Student: The target is the bacterial CRISPR-associated endoribonuclease Cas2: MFIVVSYDIKEDNRRLKVFKTLKNFGQWVQFSVFECNLSKIDYLKMRARLEELIKPEEGDSIRFYFLCEIDIKKIERIGGTQPLPEEAIIL

The starting antibody Fv, numbered sequentially along each chain, is: VH: QITLKESGPTLVKPTQTLTLTCTVSGFSLDDYEVNWIRQPPGKALEWLGVIRIGRNRDYNAAFMSRLTITKDNSKNQVVLTMNNMDPVDTATYYCAREHNRYFNDYLDYWGQGTLVTVSS VL: DIQMTQSPSSLSASVGDRVTITCKASQDIFEADAWYQQKPGKAPKLLIYDSKKRHTGVPDRFSGSGYGTDFTFTISSLQPEDIATYFCQQDADPYITFGQGTKLEIK

Modelled complex:
């Protein structure tokens, strides 16, 4: 599964912990955005850890965008990070 | 009981490739990250790298050109490979588990360590 | 990279003494400080995490404090079995780093 994860976390320390959690599962591509290539099981683990960490009542939010192969091939990037390593794109 | 055990001890010659196997028990590699750390004789601990749940890896920049960490979850094994060994790489090498209930990375269980000697 | 400056490098104290060791981080690491005990010939053992929380089975005489850049580790009443080298650790991404260590000896 290819997943773009975008987050808006209000408190600095909690935002760092969200970043550390996402580093275990995917590639940081720009501020508050990760690209993940995960099995369904690893996605559920990542989601569970993030749900335990965030505080929606304080205004925290996370969005998961699931892309099929056709949409992955349409990704356009201007500036910044090179495309994901082959192992992060292929399951 | 939670255990980690490094293979060895190992004697290698300069320029050879080191391979160390960390065998784990009492926890699943599907749920925990495993790190490698070394300690030259009489010196401080030096973090080498980590293999994560998603099989993505991070390495200390000083070693990333010659360091590879892999794992086989079905065998409960994490493998360190370090190319082009030099006498300065002589150290005790440890594998250690990160705690998965904390949101900061701490090494809650360590292997006993294995001595790697690099000499002619 | 975040550096941890640990002091003192060595310390000699008597049984029953209060022992204090400090670490200073090169940048704000919030509470992400840990302390390890390494006895001669043994692997490190986690004592304190998140600056002040004791790991399971760690005696009450071991404590930690601090937030941000300045962290303190204390042994309230030194015991003979506490002869070891103590290391601090930071975990404010991207890498784990350790202090240089404090060798603790009994007078």
């Amino acid at each position: 599964m290819f997943i773009v994860v975008s987050y808006d976390i209000k408190e600095d320390n909690r935002r760092l912990k969200v970043f550390k959690t996402l580093k275990n599962f995917g590639q940081w591509v720009q501020f508050s955005v990760f690209e993940c290539n995960l099995s369904k099981i690893d996605y559920l683990k990542m989601r569970a850890r993030l749900e335990e960490l965030i505080k929606p009542e304080e205004g925290d939010s996370i969005r998961f965008y699931f892309l099929c192969e056709i949409d992955i091939k349409k990704i356009e990037r201007i500036g910044g990070t090179q495309p994901l390593p082959e192992e992060a794109i292929i399951l | 009981q939670i255990t980690l055990k490094e293979s060895g001890p190992t004697l290698v010659k300069p320029t050879q490739t080191l391979t160390l196997t960390c065998t784990v028990s009492g926890f699943s590699l599907d749920d925990y990250e495993v790190n490698w750390i070394r300690q030259p004789p009489g010196k401080a601990l030096e973090w080498l790298g980590v293999i994560r749940i998603g099989r993505n890896r991070d390495y200390n920049a000083a070693f990333m050109s010659r360091l590879t960490i892999t794992k086989d979850n079905s065998k409960n094994q994490v493998v360190l490979t370090m190319n082009n060994m030099d006498p300065v790489d002589t150290a005790t090498y440890y594998c250690a588990r990160e705690h998965n209930r904390y949101f900061n990375d701490y090494l809650d269980y360590w292997g006993q360590g294995t001595l790697v000697t690099v000499s002619s | 990279d975040i550096q941890m400056t640990q002091s003192p490098s060595s310390l000699s104290a008597s049984v029953g003494d209060r022992v204090t060791i400090t670490c200073k981080a090169s940048q704000d690491i919030f509470e992400a400080d840990a302390w390890y005990q390494q006895k001669p010939g043994k692997a490190p053992k986690l004592l304190i995490y998140d600056s002040k929380k004791r790991h399971t089975g760690v005696p009450d005489r071991f404590s930690g404090s601090g937030y941000g850049t300045d962290f303190t580790f204390t042994i309230s009443s030194l015991q003979p079995e506490d002869i070891a080298t103590y290391f601090c650790q930071q975990d404010a991404d991207p890498y784990i780093t350790f202090g240089q260590g404090t060798k603790l000896e009994i007078k």

Tutor: All structures and binding outcomes here are computed predictions, and none comes from an experiment.

Student: With H: and L: marking the binder's heavy and light chains, and target residues unprefixed, what does H:N100F/L:A32D/L:D93L do?

Tutor: Originally H:N100 grazes R49, L:A32 grazes K20, and L:D93 rests against F19. Computed binding is about unchanged, so the starting design remains our reference. H:F100 packs against R49 and L:D32 forms a salt bridge with K17, but L:L93 leaves F19 and H:R57 loses its bridge to E87. Gains and losses may cancel.

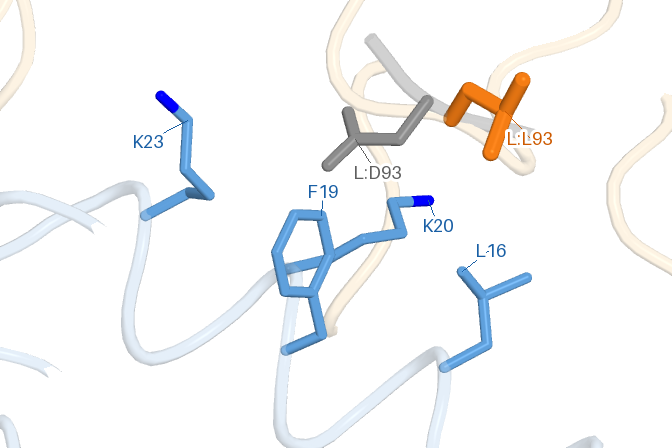
L:D93L near L16, F19, K20 and K23, with the old side chain gray, the new one orange and target residues blue. In every panel, a dashed line is a polar contact in that particular model; the discussion ignores those that don't recur across predictions.

Student: What about H:D30R/H:G54D/L:F30V/L:A92L?

Tutor: The backbones of H:D30 and H:G54 hydrogen-bond to K45 and N24 respectively. L:F30 covers D12, N13 and L16, while L:A92 brushes L16 and K20. Computed binding goes down sharply. No reliable pose emerges, so the cause is uncertain, though an arginine near K45 could be repelled.

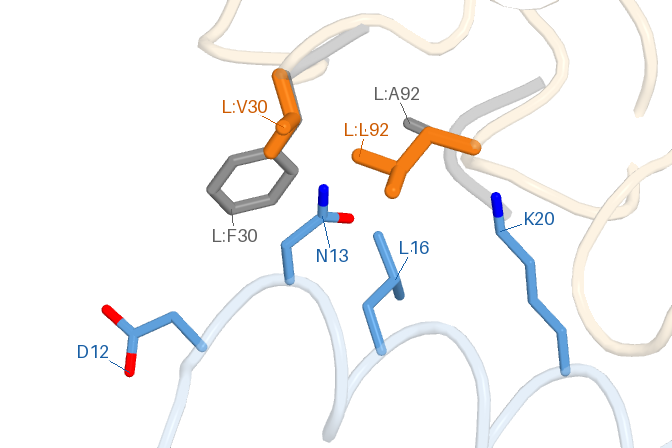
L:F30V/L:A92L laid onto the reference pose, with D12, N13, L16 and K20.

Student: And L:F30N/L:D91W?

Tutor: L:F30 covers that same patch, and L:D91 holds K20 through a salt bridge and a backbone hydrogen bond. This variant is a far poorer predicted binder, with no trustworthy placement on the target. Replacing a lysine's acidic partner with a bulky ring may be costly, but neither edit is isolated.

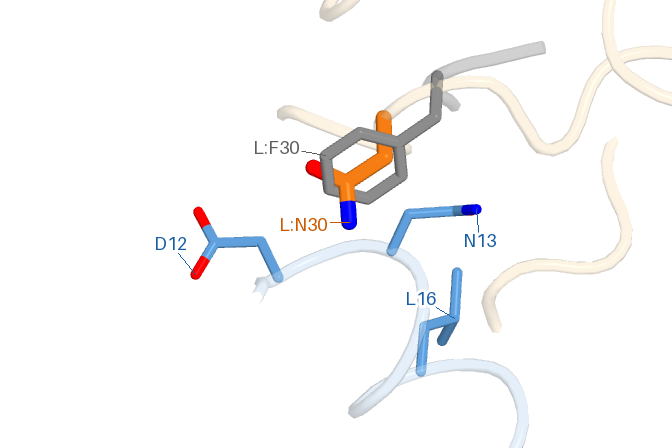
L:F30N beside D12, N13 and L16.

Student: How does H:I53V/H:D58N/H:F103D/H:N104D fare?

Tutor: H:I53 sits against F25, H:D58 pairs with K23, H:F103 lies across K17, E52 and L53, and H:N104 hydrogen-bonds to K20. The modelled interaction gets much weaker. With the pose uncertain, I can only suggest that too much packing and charge pairing is disturbed at once.

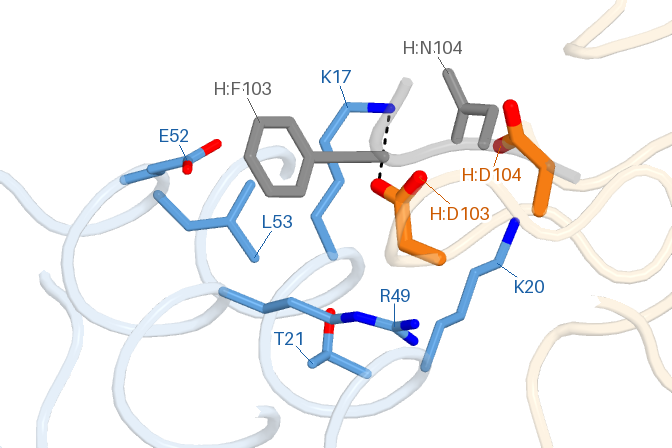
H:F103D/H:N104D with K17, K20, T21, R49, E52 and L53.

Student: What happens with H:G54V/H:N100F?

Tutor: H:G54 bonds backbone to backbone with N24, and H:N100 hardly reaches R49. Computed binding goes up, and this becomes the reference. H:V54 nestles against F25, L38 and D42, and H:F100 against R49, although the H:R57 bridge to E87 goes. Added packing probably helps: valine supplies a nonpolar side chain where glycine has none, and an aromatic ring can lie along an arginine.

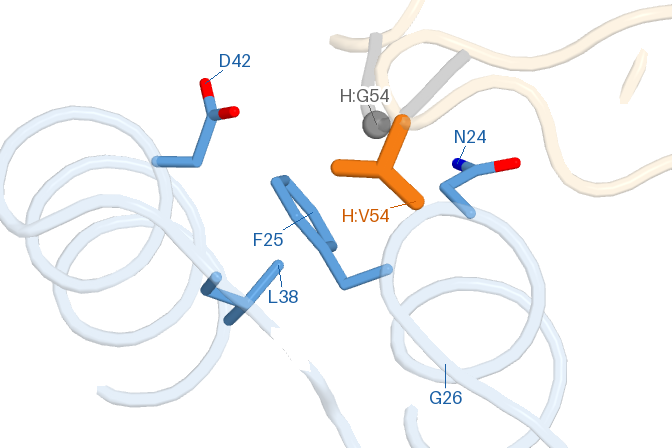
H:G54V among N24, F25, G26, L38 and D42.

Student: From there, what does H:E33P/H:Y102T/H:F103D/L:D93L do?

Tutor: H:E33 now only grazes N24, and H:Y102 has no lasting contact. H:F103 covers K17, R49, E52 and L53, and L:D93 touches F19. The variant is a better predicted binder and becomes the reference. H:T102 takes over R49, E52 and L53 as H:D103 disengages, while H:P33 still grazes N24. L:L93 reaches P85, E86 and I89, and H:F100 adds N24 and F25. This repacking plausibly outweighs the lost bridge between L:D91 and K20.

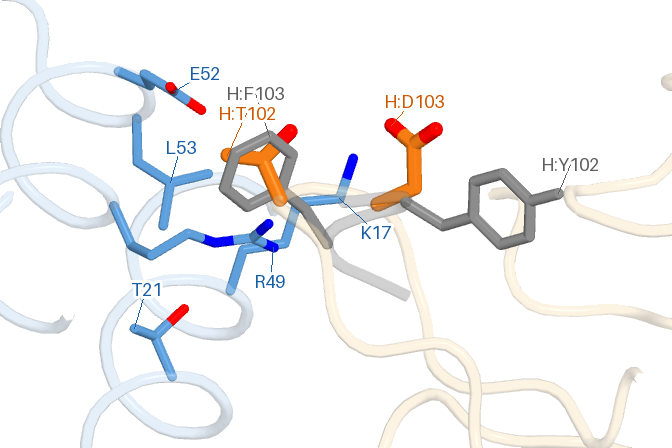
H:Y102T/H:F103D with K17, T21, R49, E52 and L53.

Student: What about H:I53V/L:A32D/L:P94L?

Tutor: H:I53 leans on F25, L:A32 has no steady partner, and L:P94 meets F19, K23 and P85. The edits are expected to reduce affinity, so the reference stands. L:D32 bridges to K20, but H:V53 leaves F25, L:L94 keeps only F19, and H:D58 loses its K23 bridge. New charge pairs apparently fail to make up for these losses.

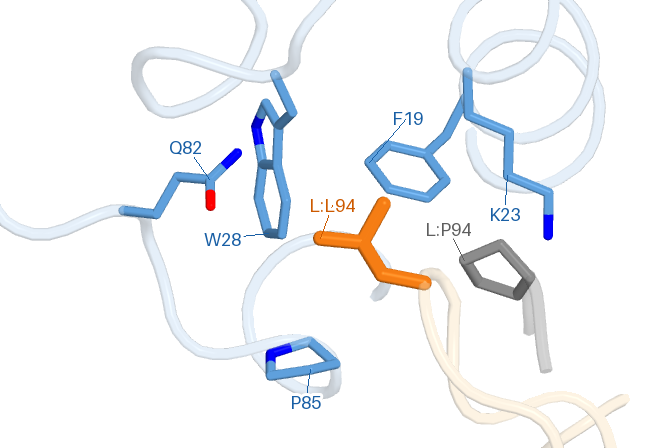
L:P94L near F19, K23, W28, Q82 and P85.

Student: And H:D58Q/H:F100Y/L:F30H?

Tutor: H:D58 pairs with K23, H:F100 contacts N24, F25 and R49, and L:F30 spans D12, N13, L16 and I89. Computed binding goes down a great deal, and the pose moves. H:Q58 scarcely meets K23, H:Y100 hydrogen-bonds to R49 but leaves F25, and L:H30 retains only L16. Loosening several separate patches together may explain the large drop.

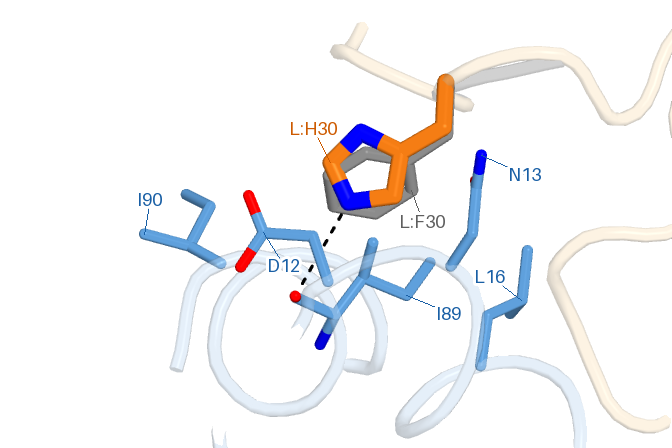
L:F30H with D12, N13, L16, I89 and I90, the old binder laid onto the new pose.

Student: How does H:P33D/H:D105E/L:Y95I compare?

Tutor: H:P33 and H:D105 lightly touch N24 and K20 respectively, and L:Y95 hydrogen-bonds to E86. The modelled interaction gets weaker. H:D33 gains nothing, and neither H:E105 nor L:I95 holds a steady contact. Losing the tyrosine's hydrogen bond may contribute, but the other edits could matter as much.

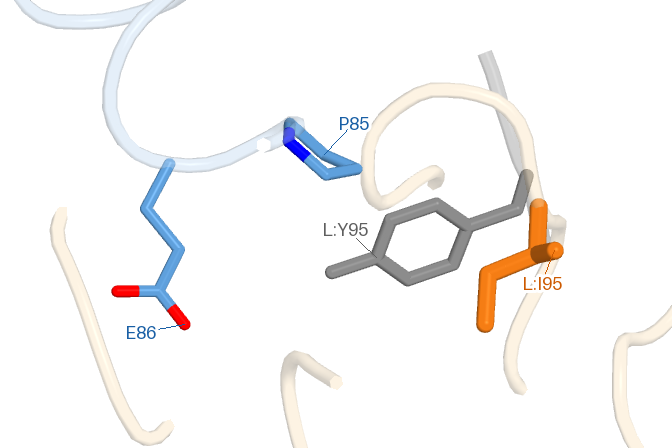
L:Y95I beside P85 and E86.

Student: What comes of L:D28F/L:F30T/L:E31Y?

Tutor: L:D28 grazes I89, L:F30 covers its patch around N13, and L:E31 bonds to N13 and pairs with K17. Predicted affinity stays about level, and the reference is kept. L:F28 packs against I89, L:T30 touches D12 and hydrogen-bonds to N13, and L:Y31 rests on N13. L:D50 picks up K17, and L:Q27 bonds to the backbone of E86 and A88. These replacements seem to offset the losses, including the bond from L:Y95 to E86.

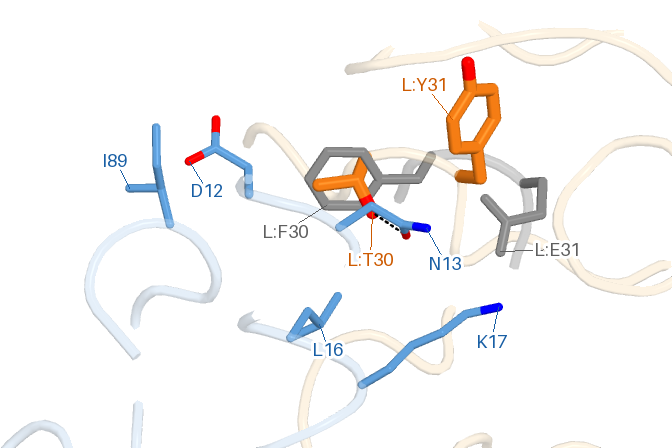
L:F30T/L:E31Y with D12, N13, L16, K17 and I89.

Student: And L:F30L/L:L93E/L:P94L?

Tutor: L:F30 spans D12, N13, L16 and I89; L:L93 lies on P85, E86 and I89; L:P94 meets F19, K23 and P85. This is a poorer predicted binder, with a shifted pose. L:L30 loses I89, L:L94 loses P85, and L:E93 trades its packing for a backbone bond to K23. A glutamate may be unwelcome beside E86, and H:D58 again loses its bridge.

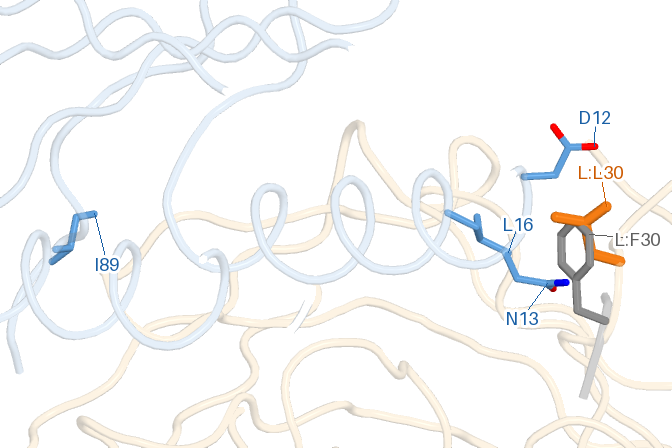
L:F30L near D12, N13, L16 and I89.

Student: What does H:N56L/H:N104D/L:F30Y do?

Tutor: H:N56 hydrogen-bonds to the backbone of K23 and G26, H:N104 bonds to K20, and L:F30 sits as before. Computed binding goes down. H:L56 rests against F25 and G26, H:D104 bridges to K20, and L:Y30 lets go of I89. Leucine's side chain cannot hydrogen-bond to the target backbone, which may cost more than the new bridge returns.

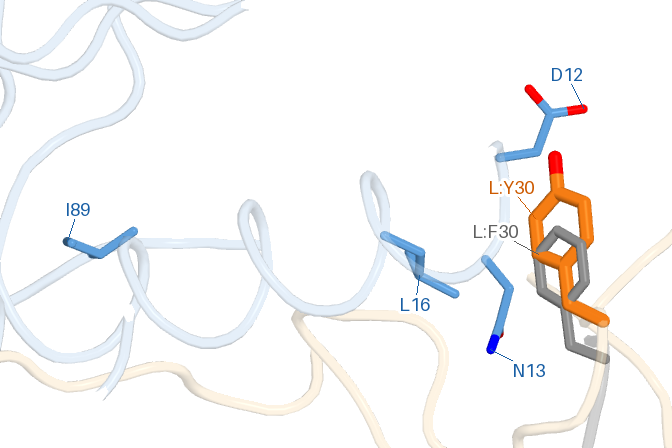
L:F30Y near D12, N13, L16 and I89.

Student: How about L:E31K/L:A32D?

Tutor: L:E31 engages N13 and K17, while L:A32 has no stable contact. The pair is expected to reduce affinity. L:D32 bridges to K17, but L:K31 loses the N13 bond and puts a positive charge beside that same lysine. Repulsion is a likely contributor.

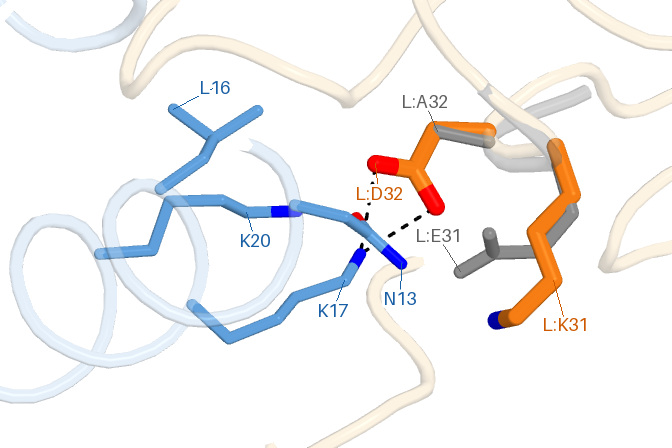
L:E31K/L:A32D with N13, L16, K17 and K20.

Student: And H:D105Q/L:P94L?

Tutor: H:D105 skims K20, and L:P94 contacts F19, K23 and P85. The modelled interaction hardly changes, so the reference stays. H:Q105 still skims K20, and L:L94 keeps only K23. Compensation may come from L:D91 regaining its K20 bridge and H:R101 no longer bringing its positive charge near R49.

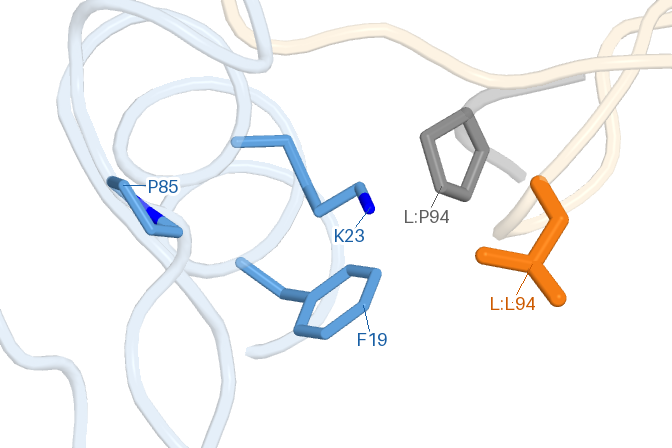
L:P94L beside F19, K23 and P85.

Student: What happens with H:R101G/H:D105G/L:F30L?

Tutor: H:R101 makes a backbone hydrogen bond to R49 but sets like charges together. H:D105 skims K20, and L:F30 covers D12, N13, L16 and I89. The edits are expected to enhance affinity, making this the reference. The glycines touch the target only lightly, and L:L30 keeps all but I89. Nearby, H:N104 now packs against K20, makes a backbone bond to it and hydrogen-bonds to T21. Less repulsion and a more flexible loop may let it settle there.

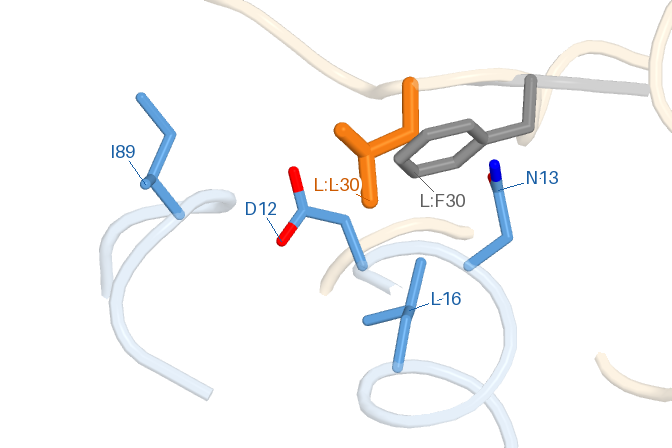
L:F30L with D12, N13, L16 and I89.

Student: What about H:P33Q/H:R52Y/L:L30F/L:P94E?

Tutor: H:P33 grazes N24, and H:R52 lies along K23 and N24. L:L30 covers D12, N13 and L16, and L:P94 meets F19 and K23. The modelled interaction gets weaker. H:Q33 bonds to N24 and H:Y52 preserves the packing, but L:F30 misses L16, L:E94 makes only glancing contact, and H:N104 loses its backbone bond to K20. These scattered losses probably add up.

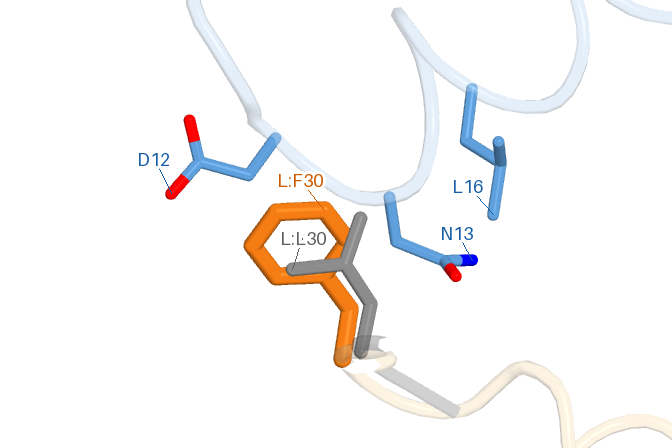
L:L30F beside D12, N13 and L16.

Student: And H:I53V/H:G105Q?

Tutor: H:I53 presses against N24 and F25, and H:G105 brushes K20. The result is a poorer predicted binder. H:Q105 packs against K20, but H:V53 leaves F25, H:D103 loses a bridge to K17, and H:N104 loses its backbone bond to K20 and its bond to T21. Either the shorter side chain or a disturbed loop could be responsible.

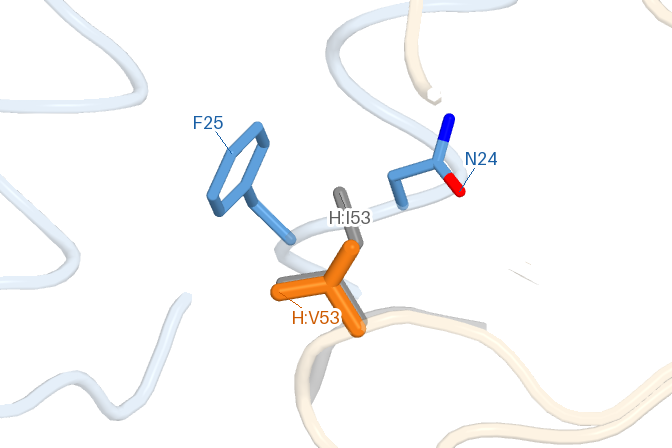
H:I53V beside N24 and F25.

Student: Which design comes out best overall?

Tutor: The one accumulating H:G54V/H:N100F, H:E33P/H:Y102T/H:F103D/L:D93L and H:R101G/H:D105G/L:F30L. It is a far better predicted binder than the start, with a confidently modelled interface: VH: QITLKESGPTLVKPTQTLTLTCTVSGFSLDDYPVNWIRQPPGKALEWLGVIRIVRNRDYNAAFMSRLTITKDNSKNQVVLTMNNMDPVDTATYYCAREHFGTDNGYLDYWGQGTLVTVSS VL: DIQMTQSPSSLSASVGDRVTITCKASQDILEADAWYQQKPGKAPKLLIYDSKKRHTGVPDRFSGSGYGTDFTFTISSLQPEDIATYFCQQDALPYITFGQGTKLEIK

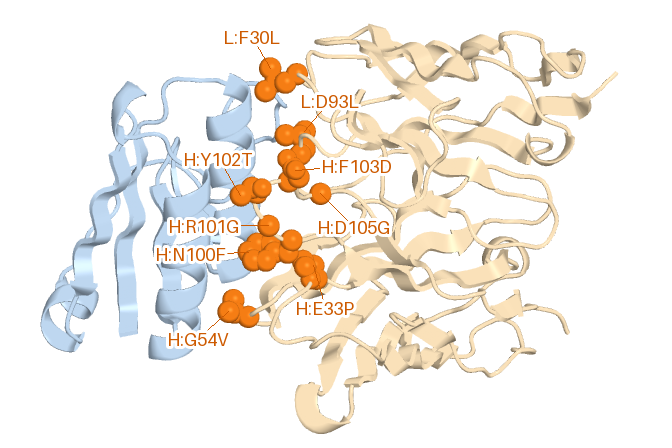
The final complex, with the target pale blue, the binder pale orange and side chains that differ from the start as orange spheres.

Student: So what does this target want from a binder?

Tutor: Since edits come in groups, individual preferences are inferences. The predictions favor acidic partners for the target's lysines: H:D31 for K45, H:D58 for K23, L:D91 for K20, and L:E31, L:D50 and H:D103 for K17. Extra salt bridges do not reliably help, however.

They also favor nonpolar packing around F25 from H:I53, H:V54 and H:F100, with compact H:T102 against E52 and L53, L:L93 by E86 and A88, and L:P94 on F19 and K23. H:N56 and H:N104 supply hydrogen bonds, the latter perhaps helped by glycines at H:101 and H:105. L:30 covers the N13 patch without needing a ring: leucine serves, and threonine is tolerated alongside neighboring edits.

The predictions argue against placing positive charge beside K17 or R49, shortening H:I53, neutralizing H:D58, or putting glutamate at L:93 or L:94. Overall, they favor close packing around F25 while the surrounding lysines keep their partners.